# Substitutions in a minibinder against a MoaD/ThiS family protein

The target was a MoaD/ThiS family protein from the TACK group.

Target sequence: MSRTETQQLGTEVIVRLIGVLASAAGNRELRLDTASIATVADLVRELLRTVNNPLFESYLVEAGTKDPRPNVIILLNEQDCNMFSGLNTRIEGTTVVTIIPVAHGG

Starting binder sequence: NYKDFLRKIFGFFLKLVKKYHKKVIRLAKKNGKSKKMIKGLKKLFERLAAAVRYQKRQMLAMPESEEAEEQLEDFGNDMVRFMNKQVEVVKQ

Nothing here was measured, and all structures and outcomes are computed predictions.

## Contacts with target E78, M83 and the G19 loop

The first variant carried K85->I, which left predicted binding essentially unaffected, so the starting design remained the baseline. On binder helix 3, K85 lay against target E78, and isoleucine did the same without the charge. Elsewhere, binder Q55 engaged target G19 and V20, and binder D78 formed a salt bridge with target R28, while helix 2 lost contacts with target I73, D80 and M83. These shifts may have offset one another.

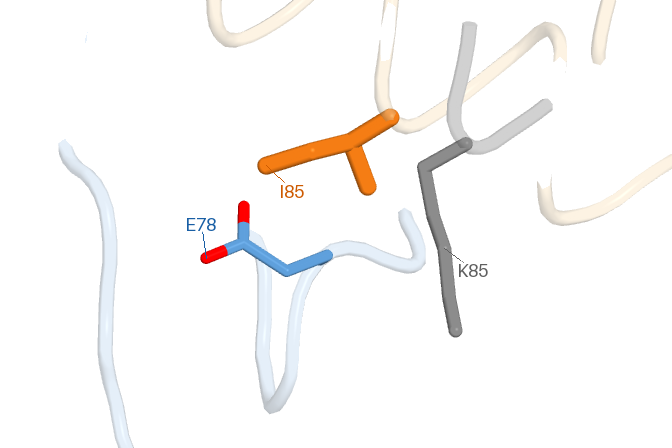
K85->I beside target E78, with the old side chain in gray, the new one in orange and target residues in blue. Throughout, dashed lines are the polar contacts of just the one model drawn; the text goes by what most predictions agree on, which may be fewer bonds.

With L41->I, modelled engagement of the target was comparable to the baseline. On helix 2, L41 had rested on target M83, whereas the branched isoleucine found no lasting partner. Binder M37 took up contact with M83, perhaps compensating. The substitution was not kept.

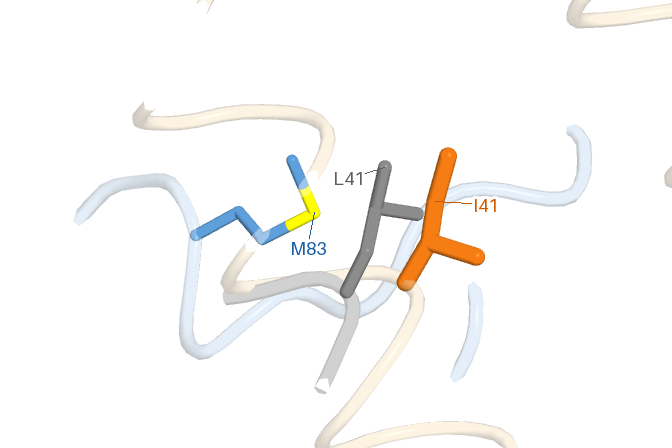
L41->I shown with target M83.

When the binder took on Q55->V, its engagement was predicted to be impaired, and glutamine stayed. This helix 2 residue had only grazed target G19 and V20, and valine made no consistent contact, although binder M37 again reached target M83. A longer, polar side chain may suit the backbone there, but so faint a contact explains little.

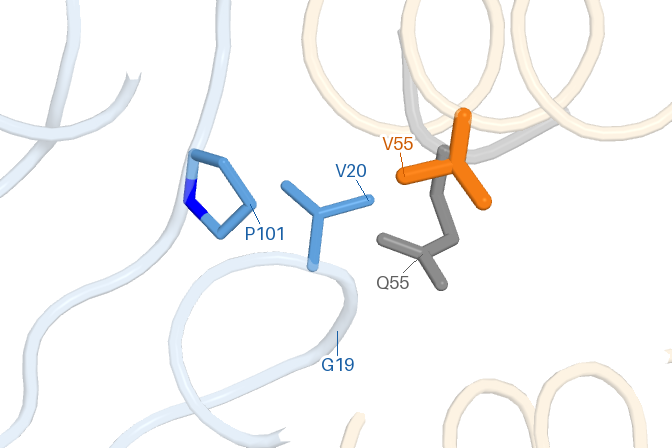
Q55->V with target G19, V20 and P101.

In terms of predicted binding, K85->R was neither a gain nor a loss, and the baseline stood. Arginine preserved the positive charge and leaned on target E78 just as lysine had.

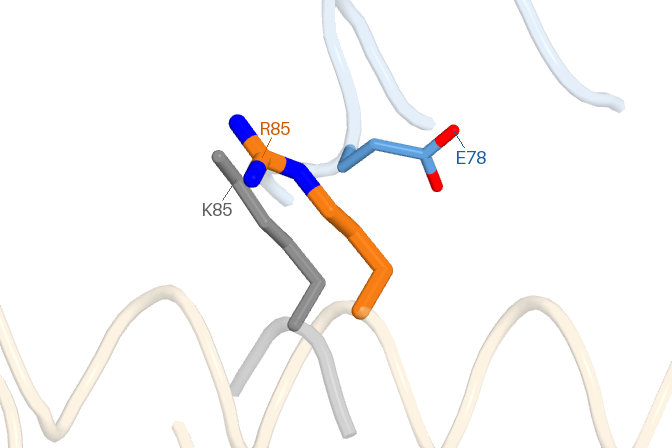
K85->R next to target E78.

## Helix 2 along target R69 to M83

The G40->V variant was computed to bind far better and became the baseline. Glycine, having no side chain, had scarcely reached target M83. Valine fitted against target D80, N82 and M83, and binder M37 also settled onto M83. The likely explanation is that a compact hydrophobic group filled vacant space, though replacing a flexible glycine may also have steadied helix 2.

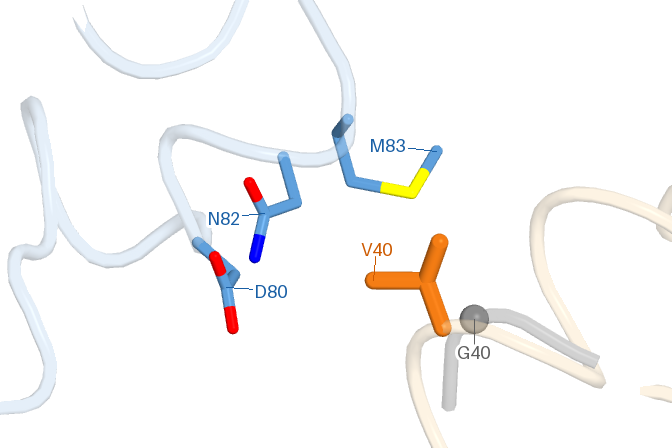
G40->V with target D80, N82 and M83.

R47->E was flagged in the predictions as probably looser than the baseline and was dropped. Binder R47 had hydrogen-bonded to the backbone of target R69 and V72 while lying across I73 and V102. Glutamate, which cannot donate hydrogen bonds to backbone carbonyls, retained only the I73 contact. Those losses may have mattered for this particular side chain and background, without showing that arginine was required.

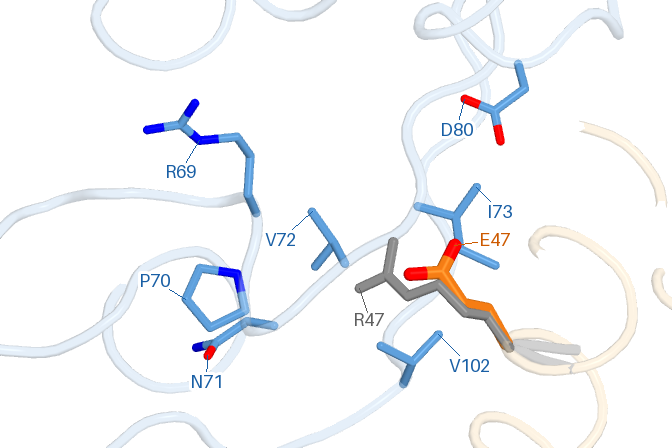
R47->E among target R69, V72, I73, D80 and V102.

## Around target I18, I73 and the C-terminal segment

The bottom line on Y54->F and D78->T, made together, was improved predicted binding, and both joined V40 in the baseline. On helix 2, phenylalanine covered the same target residues as tyrosine, V20 and P101 through H104, so the hydroxyl appeared dispensable. On helix 3, threonine gave up the aspartate's salt bridge to target R28, stayed on I18 and added I100, a nonpolar patch that plausibly suits an uncharged residue.

Binder Q71 also gained contact with target G19, while binder L48 lost target I73 and binder D74 lost target R28. Neither substitution was tested alone, so the gain belongs to the pair.

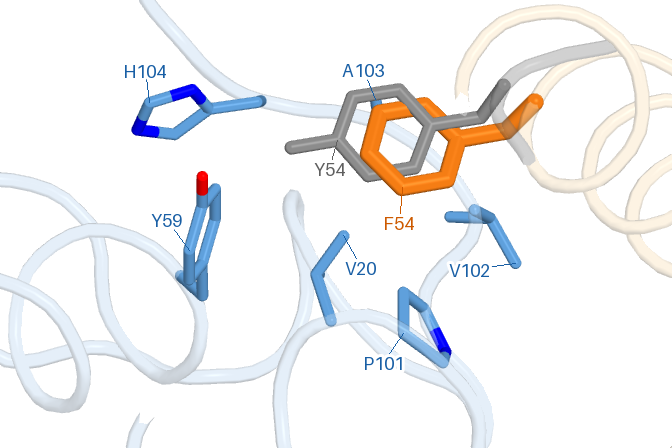
Y54->F with target V20, Y59 and P101 through H104.

The computed effect of A50->G on engagement was negligible, and alanine was retained. Both residues merely brushed target V102 from helix 2, so the methyl group seemed to add little.

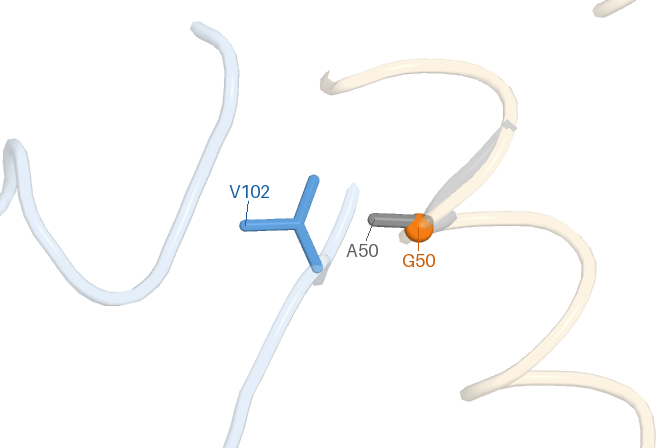
A50->G near target V102.

With R47->D in the binder, engagement was expected to be preserved, and the baseline kept its arginine. Aspartate lost the backbone hydrogen bonds to target R69 and V72 but still touched I73. Binder L48 regained I73, and binder V89 left target Q79. Glutamate had lost the same bonds and fared worse in an earlier baseline, so neither those bonds nor the charge reversal accounts for both results.

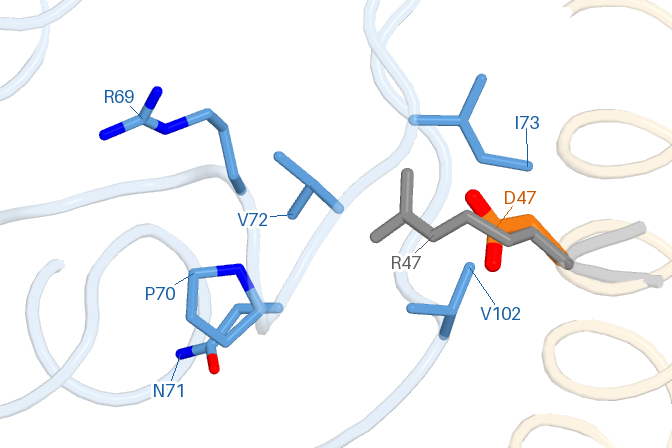
R47->D with target R69 through I73 and V102.

## The binding face of helix 3

For modelled binding, K85->Y was neither an advance nor a setback, and it was not adopted. Tyrosine lay against target E78 and Q79, as lysine did in this baseline. Binder Q86 moved its hydrogen bond from the E78 backbone to Q79, and binder D74 paired with target R28, while binder T78 and V89 lost target I18 and Q79, respectively. Position 85 seemed indifferent to quite different chemistries.

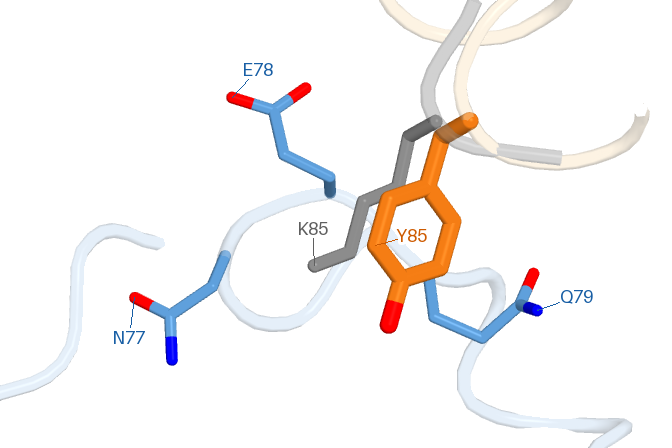
K85->Y beside target N77, E78 and Q79.

Set against the baseline, R81->G was judged equivalent in predicted binding and was not carried forward. Arginine had formed a salt bridge with target E78 but also sat near the positive charge of target R16. Glycine hardly reached E78, so an attraction and a repulsion were removed together and may have cancelled. Nearby contacts shifted as they had with K85->Y, and binder F75 also met target I18.

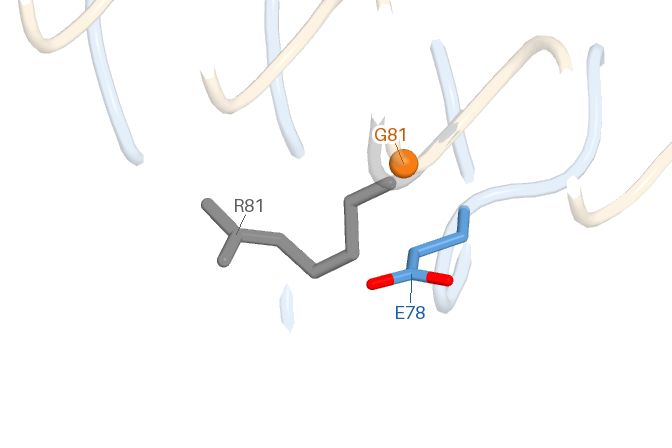
R81->G shown with target E78.

Q71->A came out of the predictions as probably indistinguishable from the baseline, which stayed as it was. Glutamine had touched target G19 and hydrogen-bonded to S23, whereas alanine only skimmed target R28. A hydrogen bond that water can replace often contributes little, and that may have applied here.

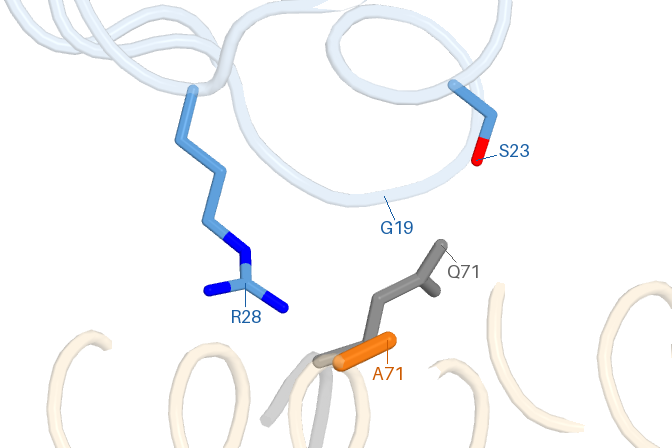
Q71->A with target G19, S23 and R28.

For F82->V, the upshot was better predicted binding, and valine entered the baseline. The phenylalanine ring had spanned target L75 and E78, while valine touched only L75. On helix 2, R47 gained target V102 as A51 lost it, and L48 returned to target I73. The smaller side chain may have kept the useful hydrophobic contact while letting the helices seat more comfortably.

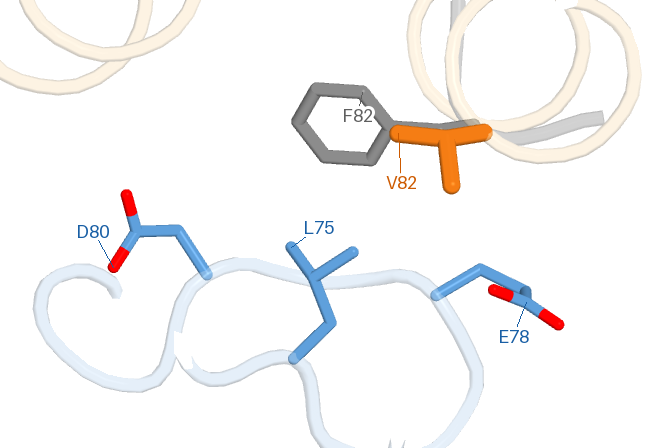
F82->V with target L75, E78 and D80.

## The patch at target D80, N82 and M83

V40->Y gave computed engagement comparable to the baseline, so valine remained. Tyrosine kept target N82 and M83 but lost D80. The site apparently had room for a ring without rewarding the extra bulk.

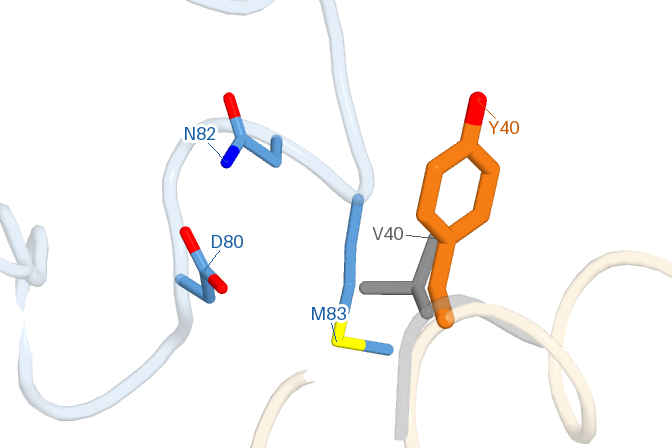
V40->Y beside target D80, N82 and M83.

When the binder took on V40->G and A50->G together, its engagement was predicted to hold, and the baseline was unchanged. G40 lost target D80 and N82 and only grazed M83, while position 50 stayed at the fringe of target V102. Given the large earlier gain from G40->V, the contacts do not explain this. The substitutions adopted since then may have reduced the dependence on V40, but the reversal was not tested alone.

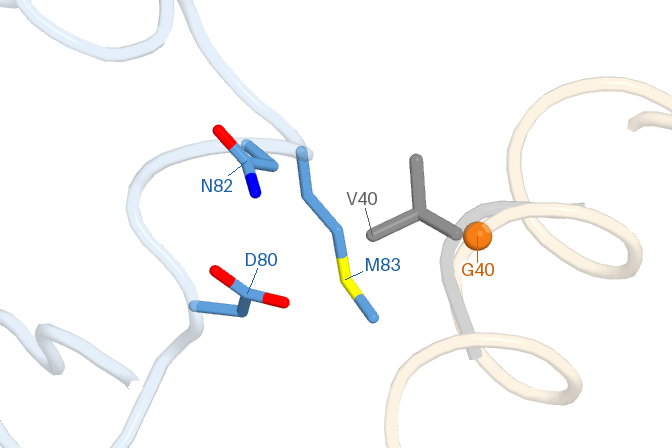
V40->G with target D80, N82 and M83.

## Helix 3 opposite target I18 and R28

In terms of expected binding, T78->A was level with the baseline, and threonine was kept. Alanine still reached target I18, although binder R81 no longer rested on target E78. The threonine hydroxyl therefore seemed unnecessary, with a methyl group enough to maintain the contact.

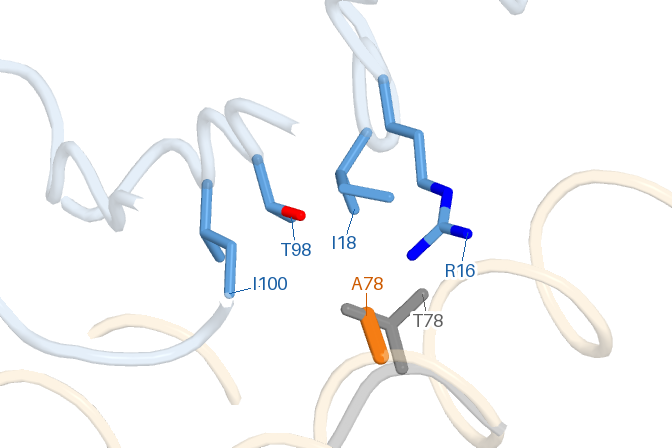
T78->A among target R16, I18, T98 and I100.

The D74->G variant was judged equivalent in modelled binding and was not retained. In this baseline, aspartate lay against target R28 without a salt bridge, and glycine had no persistent partner. That contact was presumably worth little.

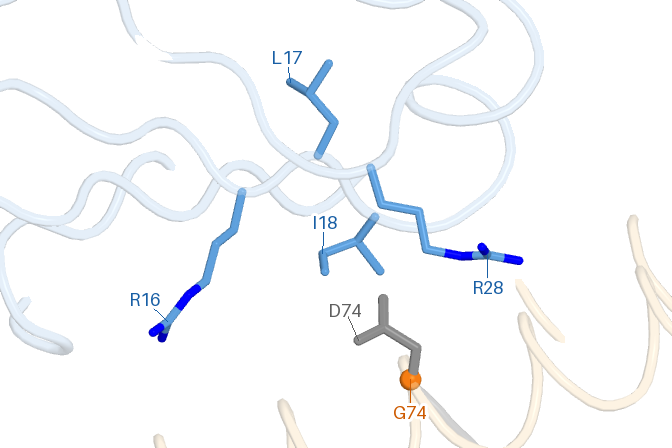
D74->G with target R16, L17, I18 and R28.

## The interface as a whole

The best design overall carried G40->V, Y54->F, D78->T and F82->V. It was predicted to bind far better than the starting design, and its interface was modelled with confidence.

Final binder sequence: NYKDFLRKIFGFFLKLVKKYHKKVIRLAKKNGKSKKMIKVLKKLFERLAAAVRFQKRQMLAMPESEEAEEQLEDFGNTMVRVMNKQVEVVKQ

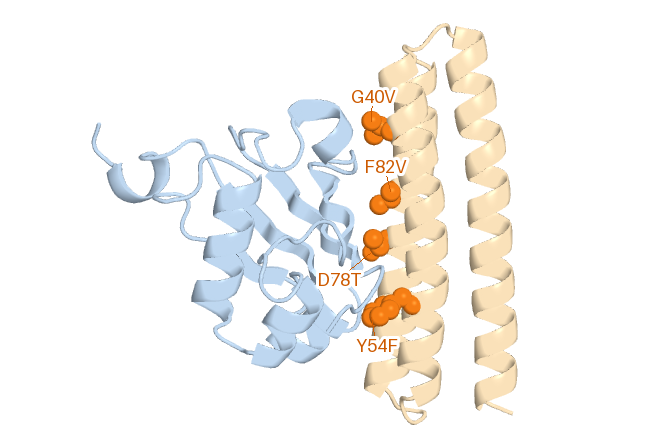
The final complex, with the target in pale blue, the binder in pale orange and the side chains that differ from the start as orange spheres.

The predictions favored a largely hydrophobic face built from two helices. On binder helix 2, M37, V40 and L41 gathered around target M83, L44 and L48 covered target I73, and an aromatic ring at 54 lay across target V20 and P101 through H104. Valine at 40 was strongly preferred to glycine at first, although a later background tolerated tyrosine or, alongside A50->G, glycine.

On helix 3, the predictions favored modest, uncharged side chains against the target's strands. Valine at 82 was preferred to phenylalanine over target L75, and threonine or alanine at 78 served over target I18, with threonine's benefit seen only together with F54. Binder positions 71, 74, 81 and 85 accepted every substitution tried, suggesting that their individual contacts mattered less.

The substitutions to avoid, by these predictions, were valine in place of binder Q55 and glutamate in place of binder R47. Arginine remained a sensible choice at 47 for its reach to the target backbone, even though aspartate was tolerated in a later baseline.